# Side-chain changes in a minibinder against a bacterial PIN domain protein

A tryptophan on a helix near the target's N terminus, one turn from a histidine, marked the site occupied by a 64-residue minibinder with three helices. The target was a bacterial PIN domain-containing protein. Every structure and every effect on binding described here was computed by a predictive model, and none was measured.

Target sequence: MKLLLDSHVLLWLATDDPKLGPAVRTVIADGSSTVLASIASLWELTIKVGLGKLTLPTGFHRLLVENGLTILAIDVRHIERLDRLPRHHGDPFDRMLIAQAQADGLTLVSADRTIRLYDVPVLWS

Starting binder: DDDDEESAADRAFFAAFGAAPGSTVVISDEQGRRGLRRWREARERSPLSPEELERAVRAARENQ

Co-folded model of the target and the binder:
Amino acid sequence: MKLLLDSHVLLWLATDDPKLGPAVRTVIADGSSTVLASIASLWELTIKVGLGKLTLPTGFHRLLVENGLTILAIDVRHIERLDRLPRHHGDPFDRMLIAQAQADGLTLVSADRTIRLYDVPVLWS
Amino acid sequence: DDDDEESAADRAFFAAFGAAPGSTVVISDEQGRRGLRRWREARERSPLSPEELERAVRAARENQ
Repeated sequence: MKLLLDSHVLLWLATDDPKLGPAVRTVIADGSSTVLASIASLWELTIKVGLGKLTLPTGFHRLLVENGLTILAIDVRHIERLDRLPRHHGDPFDRMLIAQAQADGLTLVSADRTIRLYDVPVLWS
Repeated sequence: DDDDEESAADRAFFAAFGAAPGSTVVISDEQGRRGLRRWREARERSPLSPEELERAVRAARENQ
């Protein structure tokens, strides 16, 4: 199963936060799952750090990869999908995640109910 | 110097972490390393059977 984590879930995973319920946590922790974060999410988090609203561990992006997370780059196919997305969601970072998940056949892991308006598998507990 | 205004998107983002408006969310080196190490170690265990994994996936979709 190929799982794309949104930025909230990524941070909850990194902090072992109980907001990740047991069912979602079990799926993300299963060794047969491929767990991805978008470069768009890393960019979003970097913006928040630059604004002084978030502090991350030293070398956070490398730390993710060292612990087995795959970083998904943005490709032209993702941009083309983004151009066709209905206007249910206004957040440009979340819209990119939806586009990437549709184009690459990924399951999004997100607590955001608005994402369910799109034709994309969503996992949350 | 609390004149900085948060956007509605930033407020929603940080509310999910229980942060007060205008505060900074801090994830320390120790916290992040420990959390990600625990996740990596969980994945190094034997994987769930297809049936166990399917049950967990179904439960994750039903706990909305």

Each round changed the reference, meaning the best design up to that point, and was compared with it. All changes were made in the binder.

## 1. W39F + Q64A

W39F + Q64A left predicted binding about the same, and the starting design remained the reference. In helix 2, phenylalanine kept most of tryptophan's nonpolar contacts, against target L13, I28, A29, V35 and L69, but could not donate its hydrogen bond to the I28 backbone. The terminal alanine lost touch with target R116.

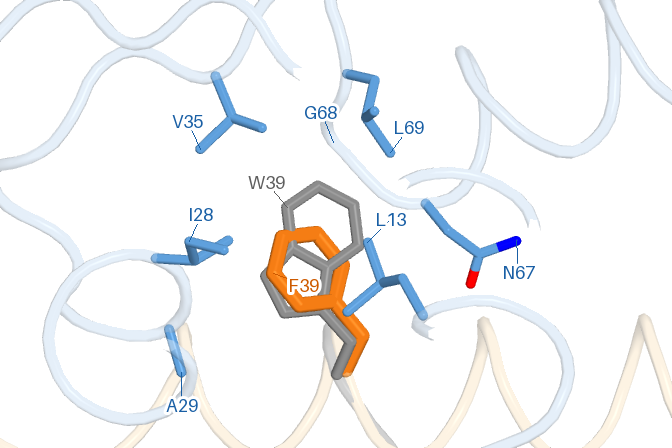
W39F is shown with the old side chain gray, the new one orange and target residues, including L13, I28 and V35, blue. These views use one predicted model apiece and draw its polar contacts as dashes; only those that persist from model to model count as bonds in the text.

## 2. F13G + Q31M

F13G + Q31M came out level in the prediction and was not kept. Glycine removed a helix 1 ring that had rested against target S7, H8, L11, L45 and K48, while methionine, like glutamine, met target T15. The contacts did not explain why so large a deletion was tolerated.

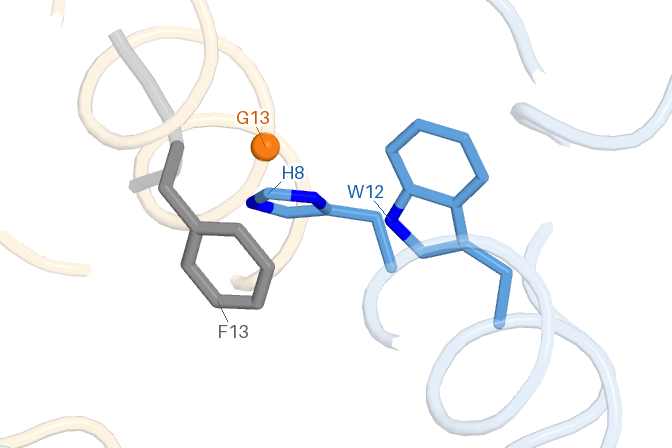
F13G is shown near target H8 and W12, with the old binder laid onto the new pose.

## 3. L48R + R61M

L48R + R61M was predicted to bind about as tightly as the reference, which stayed in place. Arginine in the loop after helix 2 gave up leucine's contacts with target D30. In helix 3, methionine retained target L123 and also reached P121, so a loss and a gain may have cancelled.

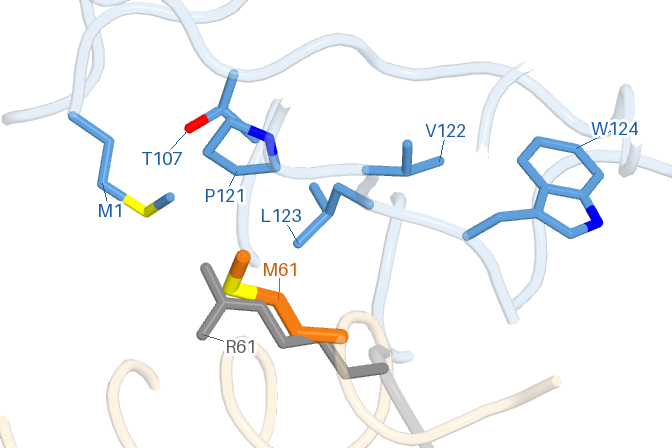
R61M is shown beside target P121, V122, L123 and W124.

## 4. W39F + A60V

W39F + A60V was predicted to strengthen binding and became the reference. F39 again occupied the hydrophobic patch around target L13 and I28. In helix 3, valine kept alanine's contacts with target A23, V24 and L123 and extended to W124 and S125. Because W39F had brought no gain in round 1, fuller packing by valine was a plausible cause, although neither change was tested alone.

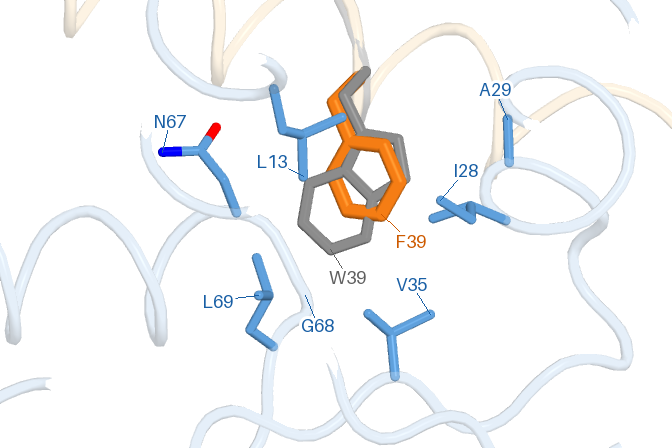
W39F is shown among target L13, I28, A29, V35 and L69.

## 5. A56I

A56I came out ahead in the prediction and was carried forward. Alanine in helix 3 had only grazed target T26 and V27, whereas isoleucine settled against target A23. The gain belonged to this single change, probably because the longer nonpolar side chain bridged the space between the binder and target helices.

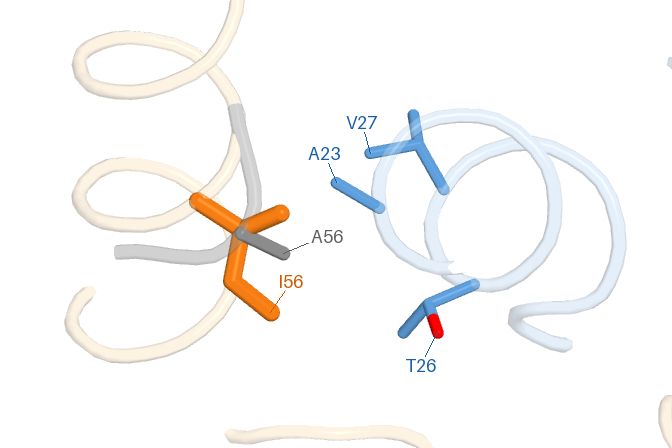
A56I is shown facing target A23, T26 and V27.

## 6. S28I + R43W

S28I + R43W was predicted to bind far more weakly and was discarded. The variant could not be placed reliably on the target, so its contacts were unknown. In the reference, loop residue S28 had merely brushed target P57, while R43 in helix 2 had hydrogen-bonded to the target backbone at I28, D30 and S33. A bulky indole probably could not reproduce that network, though S28I may also have contributed.

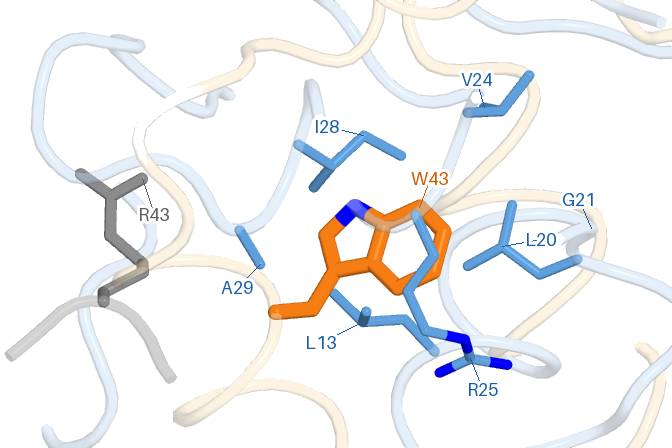
R43W is shown near target R25, I28 and A29, with the variant laid onto the earlier design's pose.

## 7. G35N + V60A

With G35N + V60A, predicted binding was essentially unchanged, and the reference stood. Asparagine in helix 2 added a hydrogen bond to the backbone of target A14, while alanine surrendered valine's close fit against target A23, V24, L123 and W124. Either the new bond compensated, or valine mattered less than round 4 had suggested.

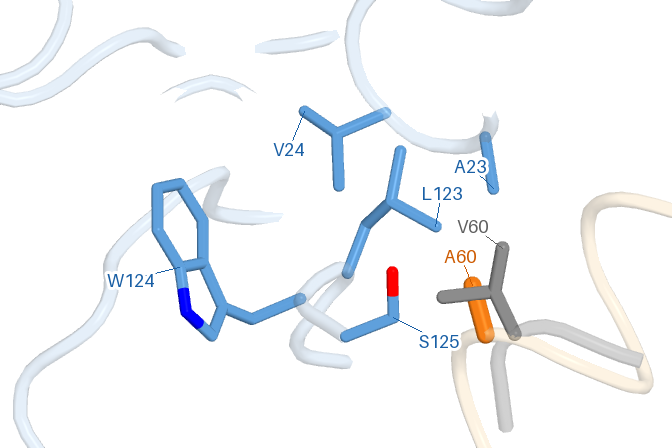
V60A is shown with target A23, V24, L123, W124 and S125.

## 8. A16H

A16H made no appreciable difference to predicted binding and was not retained. Histidine in helix 1 lay against target W12, as alanine had, but the backbone hydrogen bond to target K19 disappeared. The larger side chain found no additional partner.

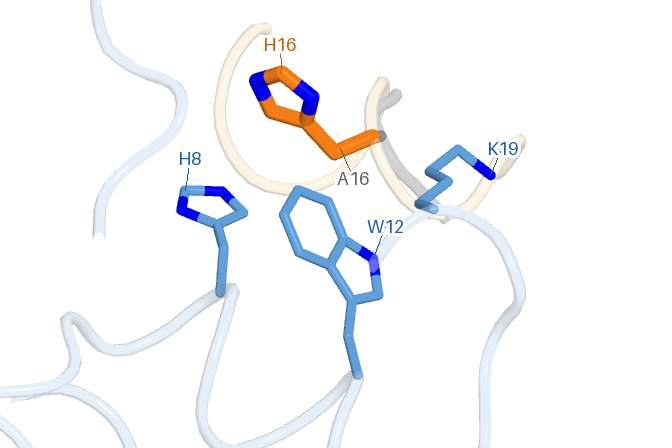
A16H is shown next to target H8, W12 and K19.

## 9. A16Q + R43K

A16Q + R43K matched the reference in the prediction and did not replace it. Glutamine touched target H8 as well as W12 but lost the bond to K19. Lysine preserved the hydrogen bonds to the target backbone at D30 and S33, lost that to I28, and gained a main-chain bond with A29. A flexible, positively charged donor therefore seemed an adequate substitute for arginine.

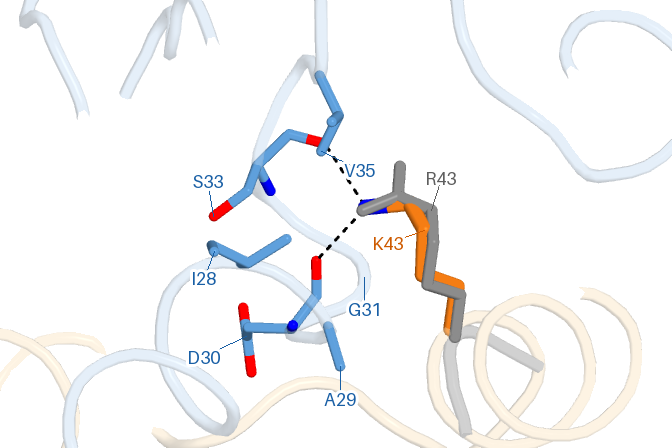
R43K is shown alongside target I28, A29, D30 and S33.

## 10. R33V + F39I

R33V + F39I was predicted neither to strengthen nor to weaken binding, and was set aside. Valine in helix 2 met target L63 just as arginine had, suggesting that this contact needed no charge. Isoleucine kept only target L13 from the patch that phenylalanine had covered, at no evident cost.

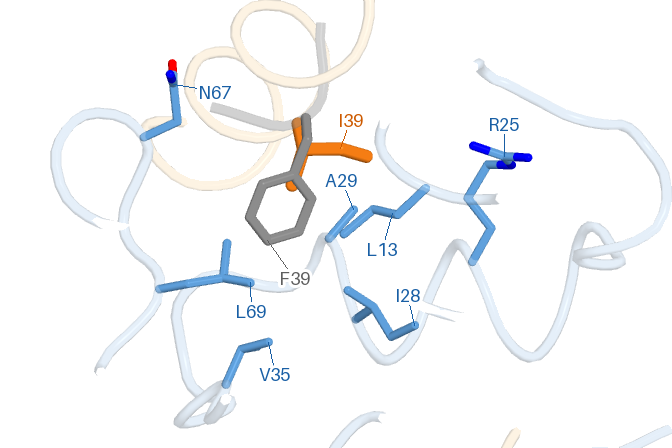
F39I is shown with target L13, I28, A29, V35 and L69.

## 11. Q31T + F39L

Q31T + F39L came out even in the prediction, leaving the reference unchanged. Threonine maintained glutamine's contact with target T15. Leucine reached target L13, I28 and A29 but fell short of V35 and L69, another sign that position 39 did not require an aromatic ring.

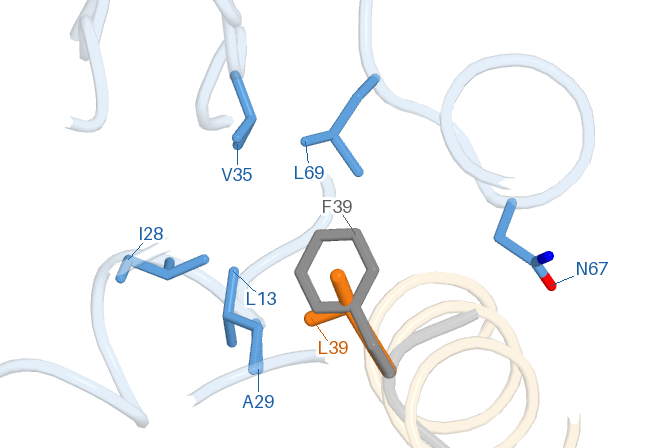
F39L is shown near target L13, I28, A29 and V35.

## 12. R11A + F14R

R11A + F14R was predicted to bind more tightly and became the reference. Position 11 in helix 1 had no stable target contact before or after. F14 had leaned on target K48, K53 and L54, whereas arginine only skimmed K53.

Nearby, binder F13 gained target L54 while losing S7 and its backbone bond to H8. Binder A16 gained a backbone hydrogen bond to target W12, and binder D10 lost its salt bridge to target K48. Helix 1 may have resettled, but the contacts did not clearly explain the gain, and neither change could be credited alone.

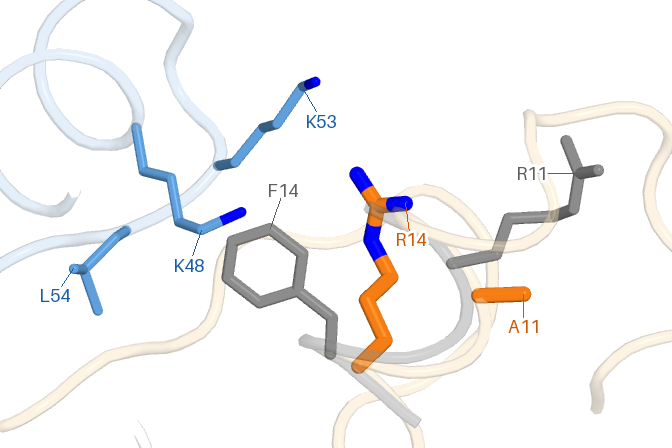
F14R and R11A are shown with target K48, K53 and L54.

## 13. F17I + T24M

F17I + T24M was predicted to weaken binding and was dropped. The F17 ring in helix 1 had nestled against target H8, L11 and W12, whereas isoleucine scarcely reached W12. In the following loop, methionine touched target G52 but lost threonine's hydrogen bond to its backbone and the contacts with K53 and L54. Either loss could have accounted for the decline.

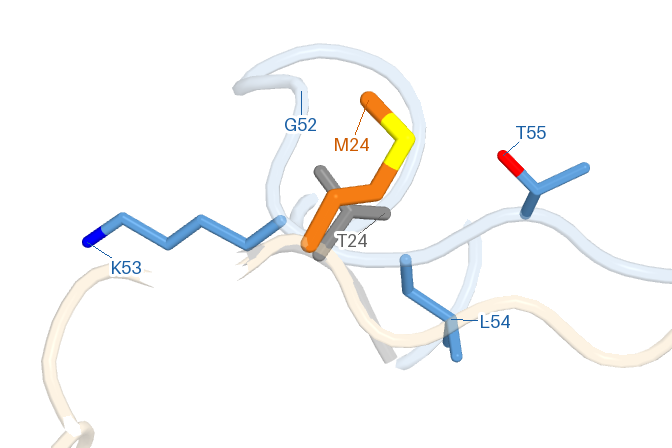
T24M is shown beside target G52, K53, L54 and T55.

## 14. F39I + A42L

F39I + A42L was predicted to bind much like the reference and was not adopted. Isoleucine again contacted only target L13, while leucine, one turn along helix 2, closed in on target A29. Binder R40 also lost its hydrogen bond to target N67, so the added packing may simply have offset losses.

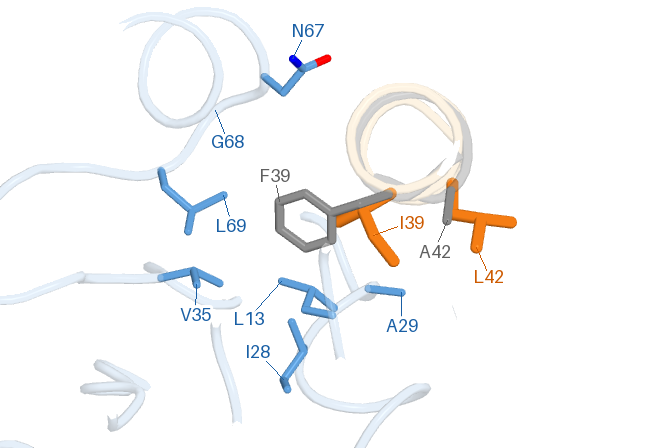
F39I and A42L are shown among target L13, I28, A29 and N67.

## 15. F13D + R38T

F13D + R38T came out behind in the prediction and was rejected. Aspartate exchanged the ring's nonpolar contacts with target L11, K48 and L54 for a hydrogen bond to H8 and a salt bridge with K48. Threonine in helix 2 gave up arginine's salt bridge to target D16. Since glycine had been tolerated at position 13 in an earlier reference, the cost may have come from partly burying a charge or losing the D16 pairing, more than from removing the ring.

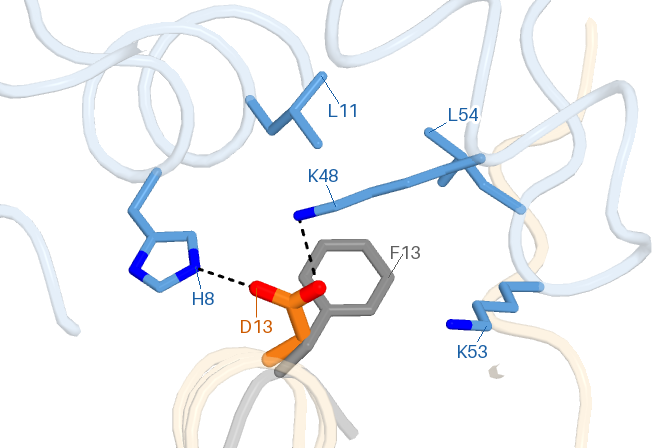
F13D is shown with target H8, L11, K48 and L54.

## 16. T24H + Q31E

T24H + Q31E was predicted to bind more weakly, and the reference held. Histidine lay along target G52, K53 and L54 and hydrogen-bonded to T55, but lacked threonine's bond to the G52 backbone. Glutamate still touched target T15, although its charge may have been unwelcome near target D16.

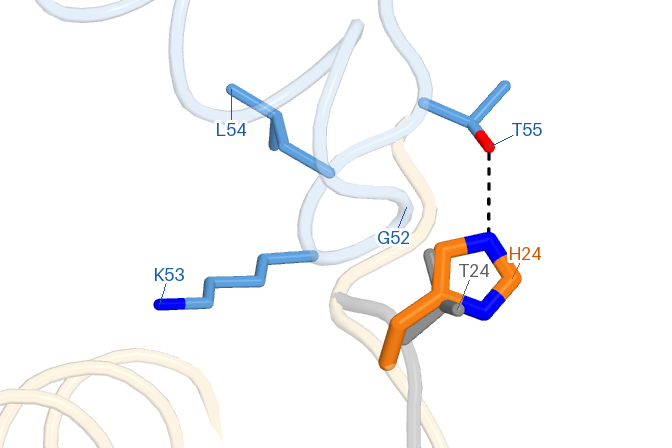
T24H is shown against target G52, K53, L54 and T55.

## 17. T24H + V57A

T24H + V57A fell behind in the prediction and was not kept. Histidine made the same exchange of hydrogen bonds, and alanine in helix 3 retained target M1 but lost V27. Every variant that replaced T24 lost the bond to target G52 and fared worse, which suggested that this bond mattered, although each carried a second change.

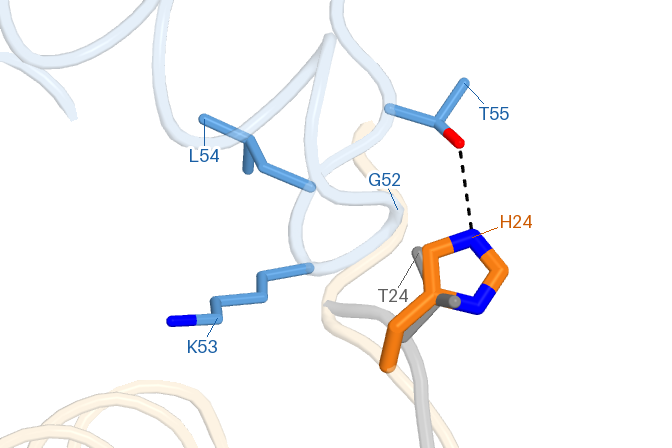
T24H is shown by the target loop from G52 to T55.

## 18. F39V

F39V left predicted binding about where it was and was not taken up. Valine touched only target L13, giving up I28, A29, V35, N67 and L69. New hydrogen bonds from binder D29 to target T58 and from binder R43 to target A29 may have compensated. Tested alone, a much smaller nonpolar side chain thus sufficed here.

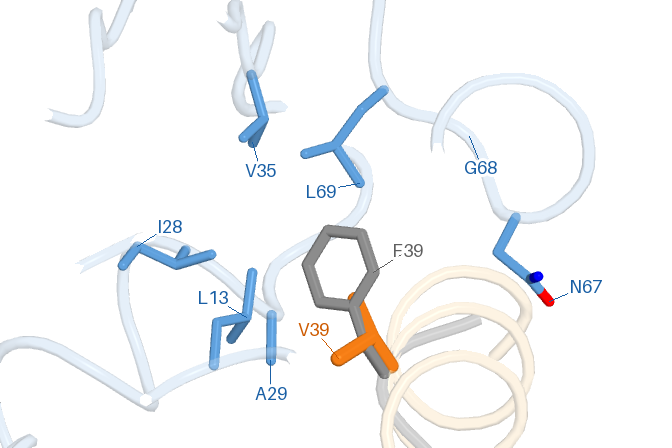
F39V is shown amid target L13, I28, A29, V35 and L69.

## The final design

The best design was the reference from round 12, carrying R11A + F14R + W39F + A56I + A60V. It was predicted to bind far more tightly than the starting design, and its interface was modelled with confidence.

Final binder: DDDDEESAADAAFRAAFGAAPGSTVVISDEQGRRGLRRFREARERSPLSPEELERIVRAVRENQ

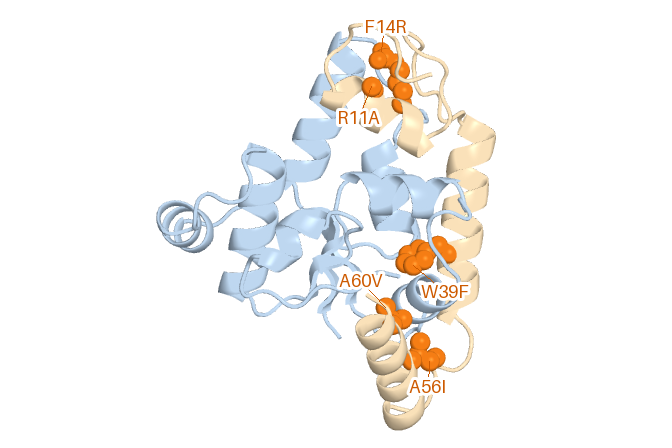
The final complex is shown with the target pale blue, the binder pale orange and the side chains that differ from the start as orange spheres.

## What the predictions favored

The predictions favored branched nonpolar side chains on helix 3, facing target A23, V24, V27 and L123. The evidence was clearest for isoleucine at binder position 56 and less certain for valine at 60. On helix 2, position 39 accepted nonpolar residues of widely varying size against target L13, while position 43 suited arginine or lysine donating hydrogen bonds to the target backbone around D30.

The binder's first loop paired its backbone at V25 and I27 with target K53 and T55, and threonine appeared preferable at position 24, bonded to target G52. On helix 1, the favored arrangement combined A11 and R14 with an aromatic F17 against target H8, L11 and W12.

The changes to avoid, all inferred from paired changes, were chiefly tryptophan at 43 with isoleucine at 28, followed by methionine or histidine at 24, isoleucine at 17, and aspartate at 13 together with loss of the salt bridge from binder R38 to target D16.